# Designing a minibinder against a Nocardia DUF4254 protein

The binder covers a largely helical surface of a DUF4254 domain-containing protein from Nocardia, where nonpolar and aromatic side chains lie among charged and polar ones. It is a 94-residue minibinder that meets this surface mainly through its second and third helices.

Target sequence: MEQCVSHYPATRSGSLPDCYAVLAAFRADDSDRQVVHYVLRCARVLARLHRIRLVRAESDRVDERRTELVDAVDHWIRTHVPAPPRACAPDIRPGVAVDQLAAAYVHAESVLNAEHTRDELHHAWSRVGYLAAQWSDLVTAVVQGQPAPPRTV

Starting binder: MKLREFIEALKSVGKEDRVVEDDGFRLEVNKDGVVKIRYIDEGGEEREEIYEISEEKAREFLEFARRLLNPESSEGLYMALYFFMAVMRRRRRR

The predicted pose of the binder on its target:
């Protein structure tokens, strides 16, 4: 019997947060009680690092810290999220996906806070949406596995 | 129009028919869970896109938009619109 669940996973121990929880974490301060999951805590710091990159021209320490967080996310998932029955390697590492989404969100935030055209706003927020959906697809693949192939009539 | 009106229209999806319009933008929702968006794209062309969305998924998106964006903002409307369409487009195709 194939198990096809069409609901989004809730944030909890041993599972992955949805894209909305990740996006909310990018805005969270240290007192935010909703940022509990390890991936969300990493996401919060990644967004802060990307904001620092906007202000400072170059910082090897910032980039080293980002790499550490990306690796930490990947490691945490490998060790805490049980492999699904039809496991497959995702096209993108989970930590890289979160880092790309953080970068895109911070950029869209900066566009909003500056003088901008409608096209700039469109491009920036469309990229955030695309990467958010990529995260959602990755979560499904990692947690639930690859769906069964379509059946012939 | 402001993000608040977009939020209120999406709350109606799957429950009743509702139309909201603004300059260069039209959102229609219906009781069958269909969302139709007409807008002006990056090249200045009028586009129309049609999506199916469950009440549950609409509610998740609305909660996110309410928490992350200013409901009294006109810029917030375009952020939510472009974000929503990008999410929905990716889920329609591979």
């Amino acid at each position: 019997m194939e198990q096809c669940v069409s609901h989004y996973p809730a944030t909890r121990s041993g599972s992955l947060p949805d894209c909305y929880a990740v996006l909310a974490a990018f805005r969270a301060d240290d007192s935010d009680r909703q940022v509990v999951h390890y991936v969300l805590r990493c996401a919060r710091v990644l967004a802060r690092l990307h904001r620092i990159r906007l202000v400072r021209a170059e910082s090897d320490r910032v980039d080293e810290r980002r790499t550490e967080l990306v690796d930490a996310v990947d490691h945490w998932i490998r060790t805490h999220v049980p492999a699904p029955p039809r496991a497959c390697a995702p096209d993108i590492r989970p930590g890289v996906a979160v880092d790309q989404l953080a970068a895109a969100y911070v950029h869209a935030e900066s566009v909003l806070n500056a003088e901008h055209t409608r096209d700039e706003l469109h491009h920036a927020w469309s990229r955030v949406g695309y990467l958010a959906a990529q995260w959602s697809d990755l979560v499904t693949a990692v947690v639930q596995g690859q769906p069964a192939p379509p059946r012939t009539v | 129009m402001k993000l608040r009106e977009f939020i209120e229209a999406l709350k109606s999806v799957g429950k009743e028919d509702r139309v909201v319009e603004d300059d260069g933008f039209r959102l229609e929702v219906n009781k069958d869970g269909v969302v139709k968006i007409r807008y002006i794209d990056e090249g200045g062309e009028e586009r129309e896109e049609i999506y199916e969305i469950s009440e549950e998924k609409a509610r998740e998106f609305l909660e996110f938009a309410r928490r992350l964006l200013n409901p009294e903002s006109s810029e917030g409307l375009y952020m939510a619109l472009y974000f929503f369409m990008a999410v929905m487009r990716r889920r329609r195709r591979r």

All structures and binding outcomes here come from computer models of the complex, not from measurement. Each step mutates the parent sequence, meaning the best binder so far.

## Step 1: Y82W and R90N

On the binder's third helix, Y82 lies against target L121, H122 and W125. R90 hydrogen-bonds to target Y130, touches A133 and Q134, and forms a salt bridge with D137.

Predicted binding is far weaker, and no reliable complex emerges. Tryptophan may be too bulky, and asparagine lacks arginine's reach and charge, but either mutation could be responsible.

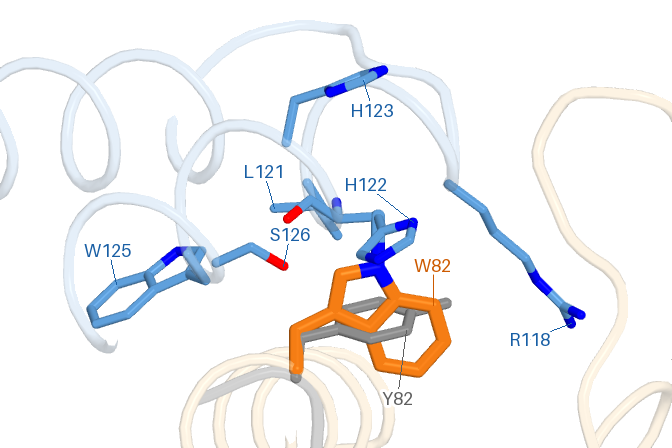
Y82W near target L121, H122 and W125, with the old side chain gray, the new one orange and target residues blue. The close-ups each come from a single predicted structure, whose polar contacts are dashed; some don't hold up in repeat predictions, and the text doesn't count them.

## Step 2: E42A

Binder E42 sits in a loop and rests against target H122.

With alanine there, the design is less likely to bind, by the model, and its placement is uncertain. A methyl group probably cannot replace a longer, polar side chain beside the histidine.

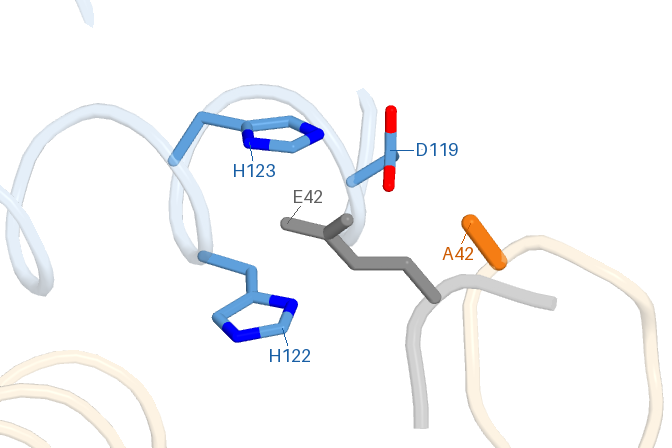
E42A beside target D119, H122 and H123.

## Step 3: L68I and A86G

L68, on the binder's second helix, touches target R27 and Y105. A86, on the third, touches target S126 and G129.

Predicted affinity is higher, and this becomes the parent sequence. I68 lies against target A24 and R27, with a backbone hydrogen bond to R27, while G86 only grazes the surface. Binder R89 gains a hydrogen bond to target H122, R91 a salt bridge with D137 and E42 a contact with D119, although R90 loses its hydrogen bond to Y130. The helices may settle differently, but neither mutation can be credited alone.

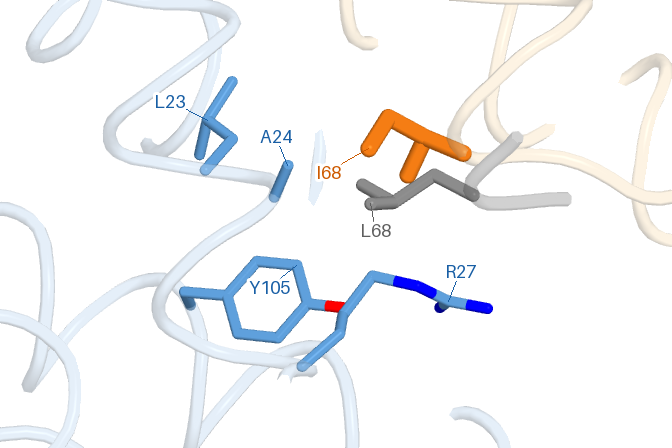
L68I among target L23, A24, R27 and Y105.

## Step 4: F83A, G86A and R89S

All three positions are on the third helix. F83 nestles among target Y20, L23, V128, G129 and A132, G86 skims S126, G129 and Y130, and R89 hydrogen-bonds to H122.

The variant is much less likely to bind, by the model, and has no dependable placement. The starting binder accommodated A86, so suspicion falls on the lost aromatic ring and hydrogen bond.

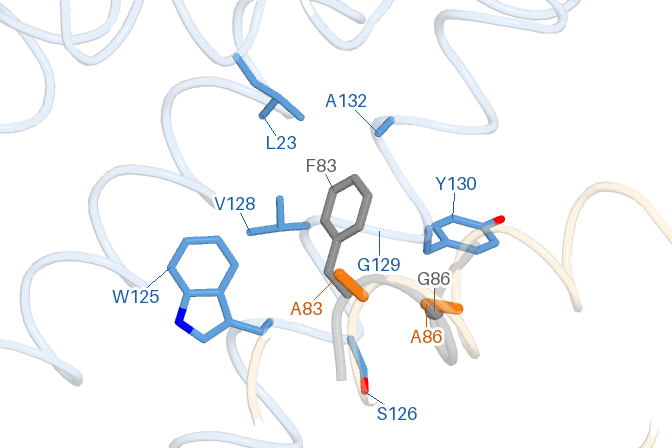
F83A and G86A facing target L23, S126, V128, G129 and A132.

## Step 5: M79Q

M79, early in the third helix, contacts target L112 and W125.

Predicted binding is stronger, and Q79 joins the parent sequence. Glutamine touches the same residues, so the contacts do not explain the gain. Its similar length and polar tip may suit a partly exposed site.

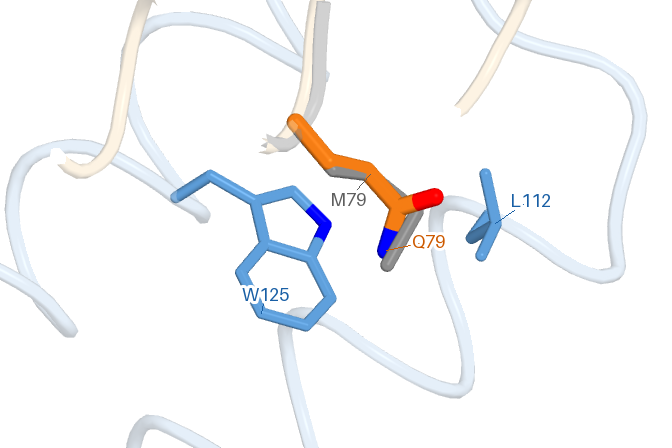
M79Q next to target L112 and W125.

## Step 6: G86L

Binder G86 lies opposite target S126, G129 and Y130, scarcely touching them.

Leucine lowers predicted affinity sharply, leaving no trustworthy model of the complex. Its branched, nonpolar side chain may fit poorly where the helices pass closely beside a serine.

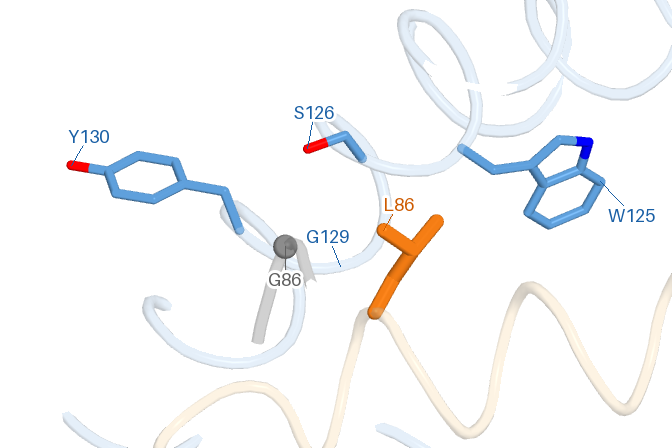
G86L opposite target W125, S126, G129 and Y130.

## Step 7: Y39G, D41Y and E42D

On the binder's third strand, Y39 touches target H122 and D41 brushes D119. In the adjoining loop, E42 contacts D119 despite their shared negative charge.

Predicted binding is about the same, so the parent sequence stays. G39 makes no steady contact, but Y41 now meets H122. D42 hydrogen-bonds to target H122 and H123 while remaining near D119. Gains and losses may cancel.

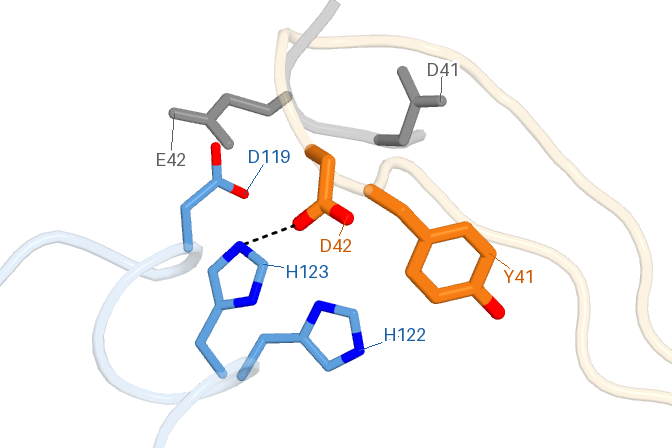
D41Y and E42D near target D119, H122 and H123.

## Step 8: A65I, G86E and R90Y

A65, on the second helix, has no steady target contact. G86 skims target S126, G129 and Y130, while R90 lies along Y130, A133 and Q134 and pairs with D137.

This design is more likely to bind, by the model, and all three mutations are carried forward. I65 still makes no steady contact, but E86 rests against S126, G129 and Y130. Y90 keeps arginine's neighbors and hydrogen-bonds to D137. Binder E60, F64 and E75 gain contacts with target Y20, W125 and H116, respectively, while binder D23 and Y78 lose hydrogen bonds to R118.

Tyrosine plausibly suits this patch by combining a flat ring with a hydrogen-bond donor, though its contribution is not isolated. Since glutamate fits at 86, leucine's trouble was probably shape or polarity more than size.

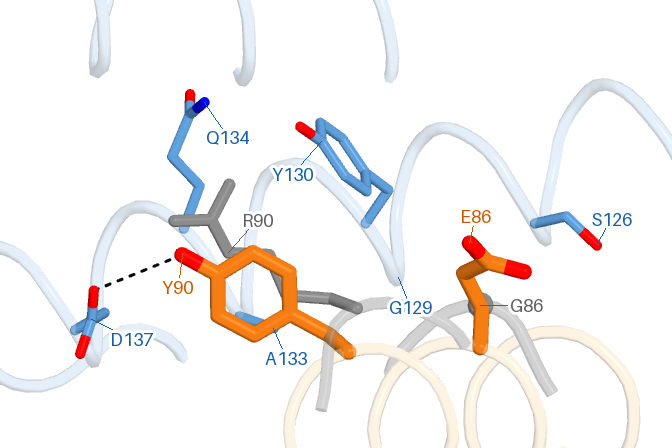
G86E and R90Y along target S126, G129, Y130, A133, Q134 and D137.

## Step 9: D22G and Y51F

D22 and Y51 lie on the binder's first and fourth strands, and neither makes steady contact with the target.

Predicted affinity rises, and both mutations enter the parent sequence. The new residues also stay clear of the target, so contacts offer no explanation. An effect on the binder's own fold is possible.

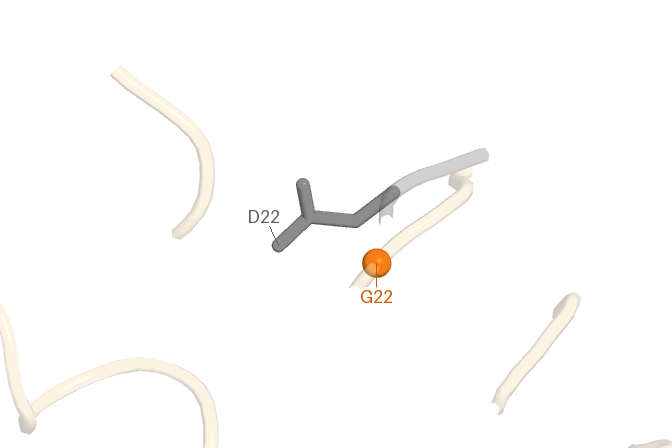
D22G, with no target residue close enough to draw.

## Step 10: F83L

The ring of binder F83 spans target Y20 and L23 on one helix and V128, G129 and A132 on another.

Predicted binding becomes far weaker. L83 retains only V128, and binder I68 loses target L23 and A24. New contacts elsewhere, including a salt bridge from binder D23 to target R118, do not compensate. Hydrophobicity alone seems insufficient: the site appears to need the ring's breadth, consistent with the result for F83A in step 4.

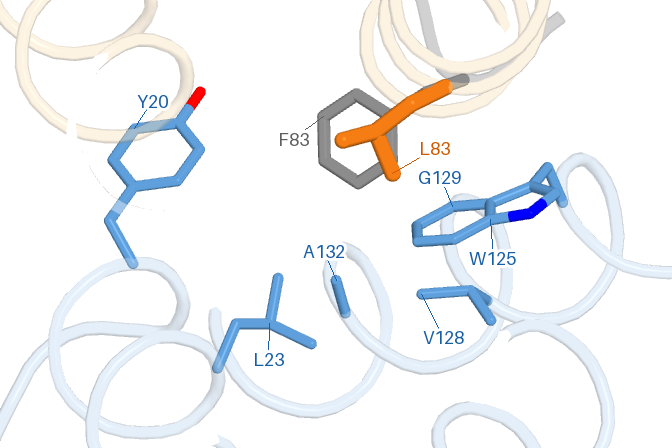
F83L among target Y20, L23, V128, G129 and A132.

## Step 11: L69V

Binder L69 occupies the loop after the second helix, without steady target contact.

Predicted affinity is essentially unchanged, and the mutation is not kept. V69 also stays off the interface. Binder Q79 loses its contact with target L112, apparently at little cost.

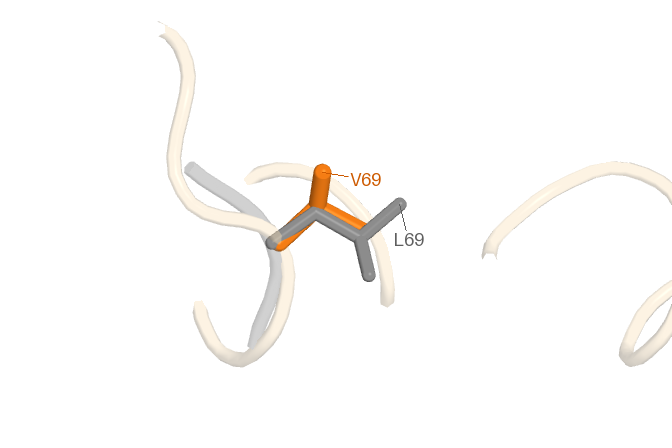
L69V, with no target residue near enough to show.

## Step 12: R67L and R94Y

R67, on the second helix, touches target A24 and makes a backbone hydrogen bond to R27. R94, at the binder's C-terminus, forms a salt bridge with target D137.

The variant is about as likely to bind, by the model, and the parent sequence stands. L67 touches target Y20 and preserves the backbone bond, while Y94 only brushes Y130 and D137. The terminal salt bridge may add little, or the new leucine contact may offset its loss.

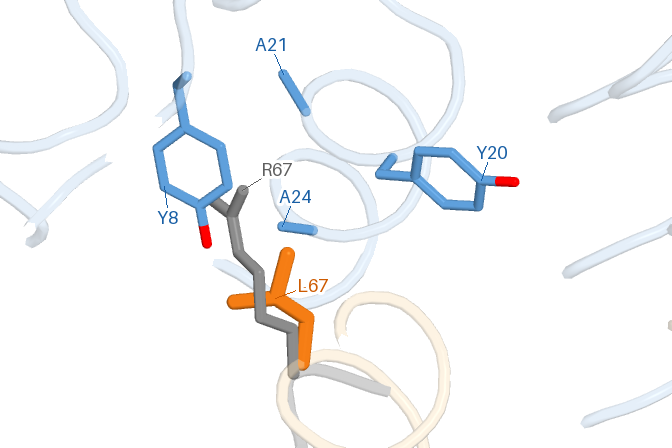
R67L near target Y20, A21 and A24.

## Step 13: E42A and Y82L

Binder E42 sits near the like-charged target D119, and Y82 lies against target R118, L121, H122 and W125.

Predicted affinity is far lower, with no convincing placement. E42A was already unfavorable in step 2, and leucine probably adds to the damage by covering less of the site than tyrosine.

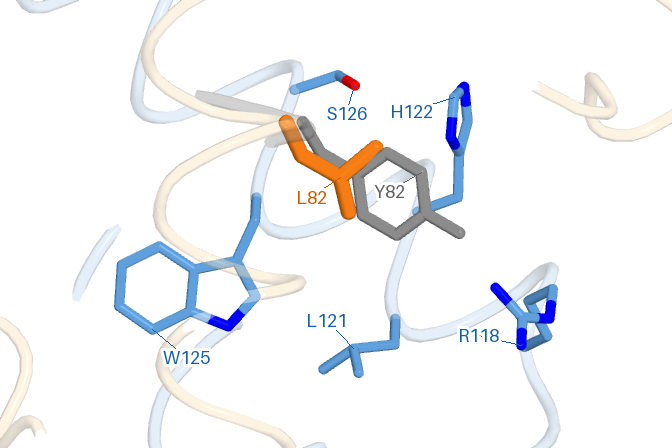
Y82L beside target R118, L121, H122 and W125.

## Step 14: F64R, Y78W and E86L

F64, on the second helix, contacts target Y20, L23 and W125. On the third, Y78 touches target R118, and E86 meets S126, G129 and Y130.

Predicted binding weakens greatly, and the complex cannot be modeled with confidence. Arginine would put a charge into a nonpolar patch, and leucine at 86 was unfavorable in step 6. The effect of W78 cannot be separated from these.

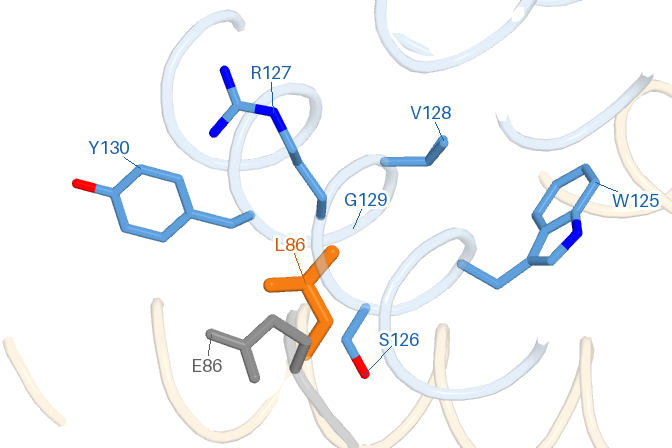
E86L near target S126, G129 and Y130, with the variant laid onto the earlier design's pose.

## Step 15: E42D, Y82K and Y90R

Binder E42 neighbors target D119, and Y82 contacts R118, L121, H122 and W125. Y90 covers target Y130, A133 and Q134 and hydrogen-bonds to D137.

The design is far less likely to bind, by the model, and finds no reliable position. D42 and R90 were each accommodated earlier, making K82 the leading suspect. It removes a ring and brings positive charge near target R118.

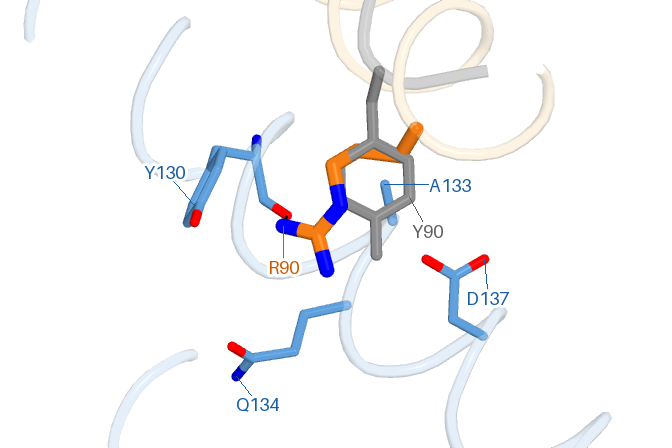
Y90R facing target Y130, A133, Q134 and D137.

## What this target wants from a binder

The best design comes from step 9 and carries D22G, Y51F, A65I, L68I, M79Q, A86E and R90Y. Its predicted binding is far stronger than the starting binder's, and its interface is modeled with confidence.

Final binder: MKLREFIEALKSVGKEDRVVEGDGFRLEVNKDGVVKIRYIDEGGEEREEIFEISEEKAREFLEFIRRILNPESSEGLYQALYFFMEVMRYRRRR

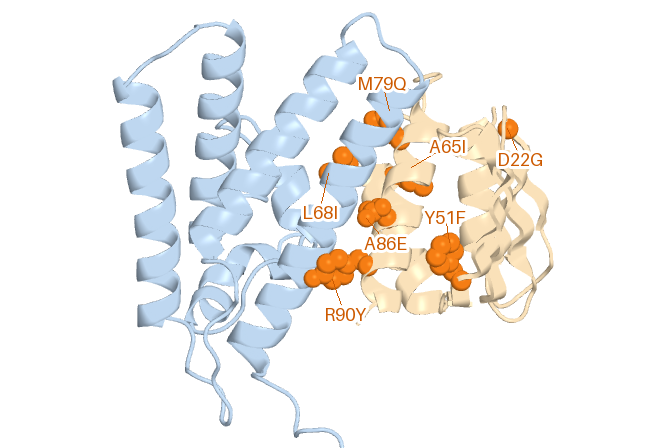
The final complex, with the target pale blue, the binder pale orange and side chains that differ from the start as orange spheres.

The predictions favor an aromatic center. The clearest case is binder F83, which bridges the target's Y20 and L23 to its V128, G129 and A132. Beside it, F64 and I68 cover nonpolar surface around target L23 and W125, and Y82 lies against R118, L121, H122 and W125. Every variant replacing F64 or Y82 has much weaker predicted binding, though each also carries other mutations.

Around this center, the predictions favor side chains with polar tips: Q79 by target L112 and W125, E86 over S126, G129 and Y130, and Y90 reaching D137. Only Q79 is supported by a single mutation. An acidic residue at binder position 42 appears preferable to alanine despite the nearby target D119, while positions 67, 69 and 94 tolerate the replacements tried.

The predictions argue against shrinking F83, placing leucine at 86 or alanine at 42 and, less directly, putting positive charge at 64 or 82.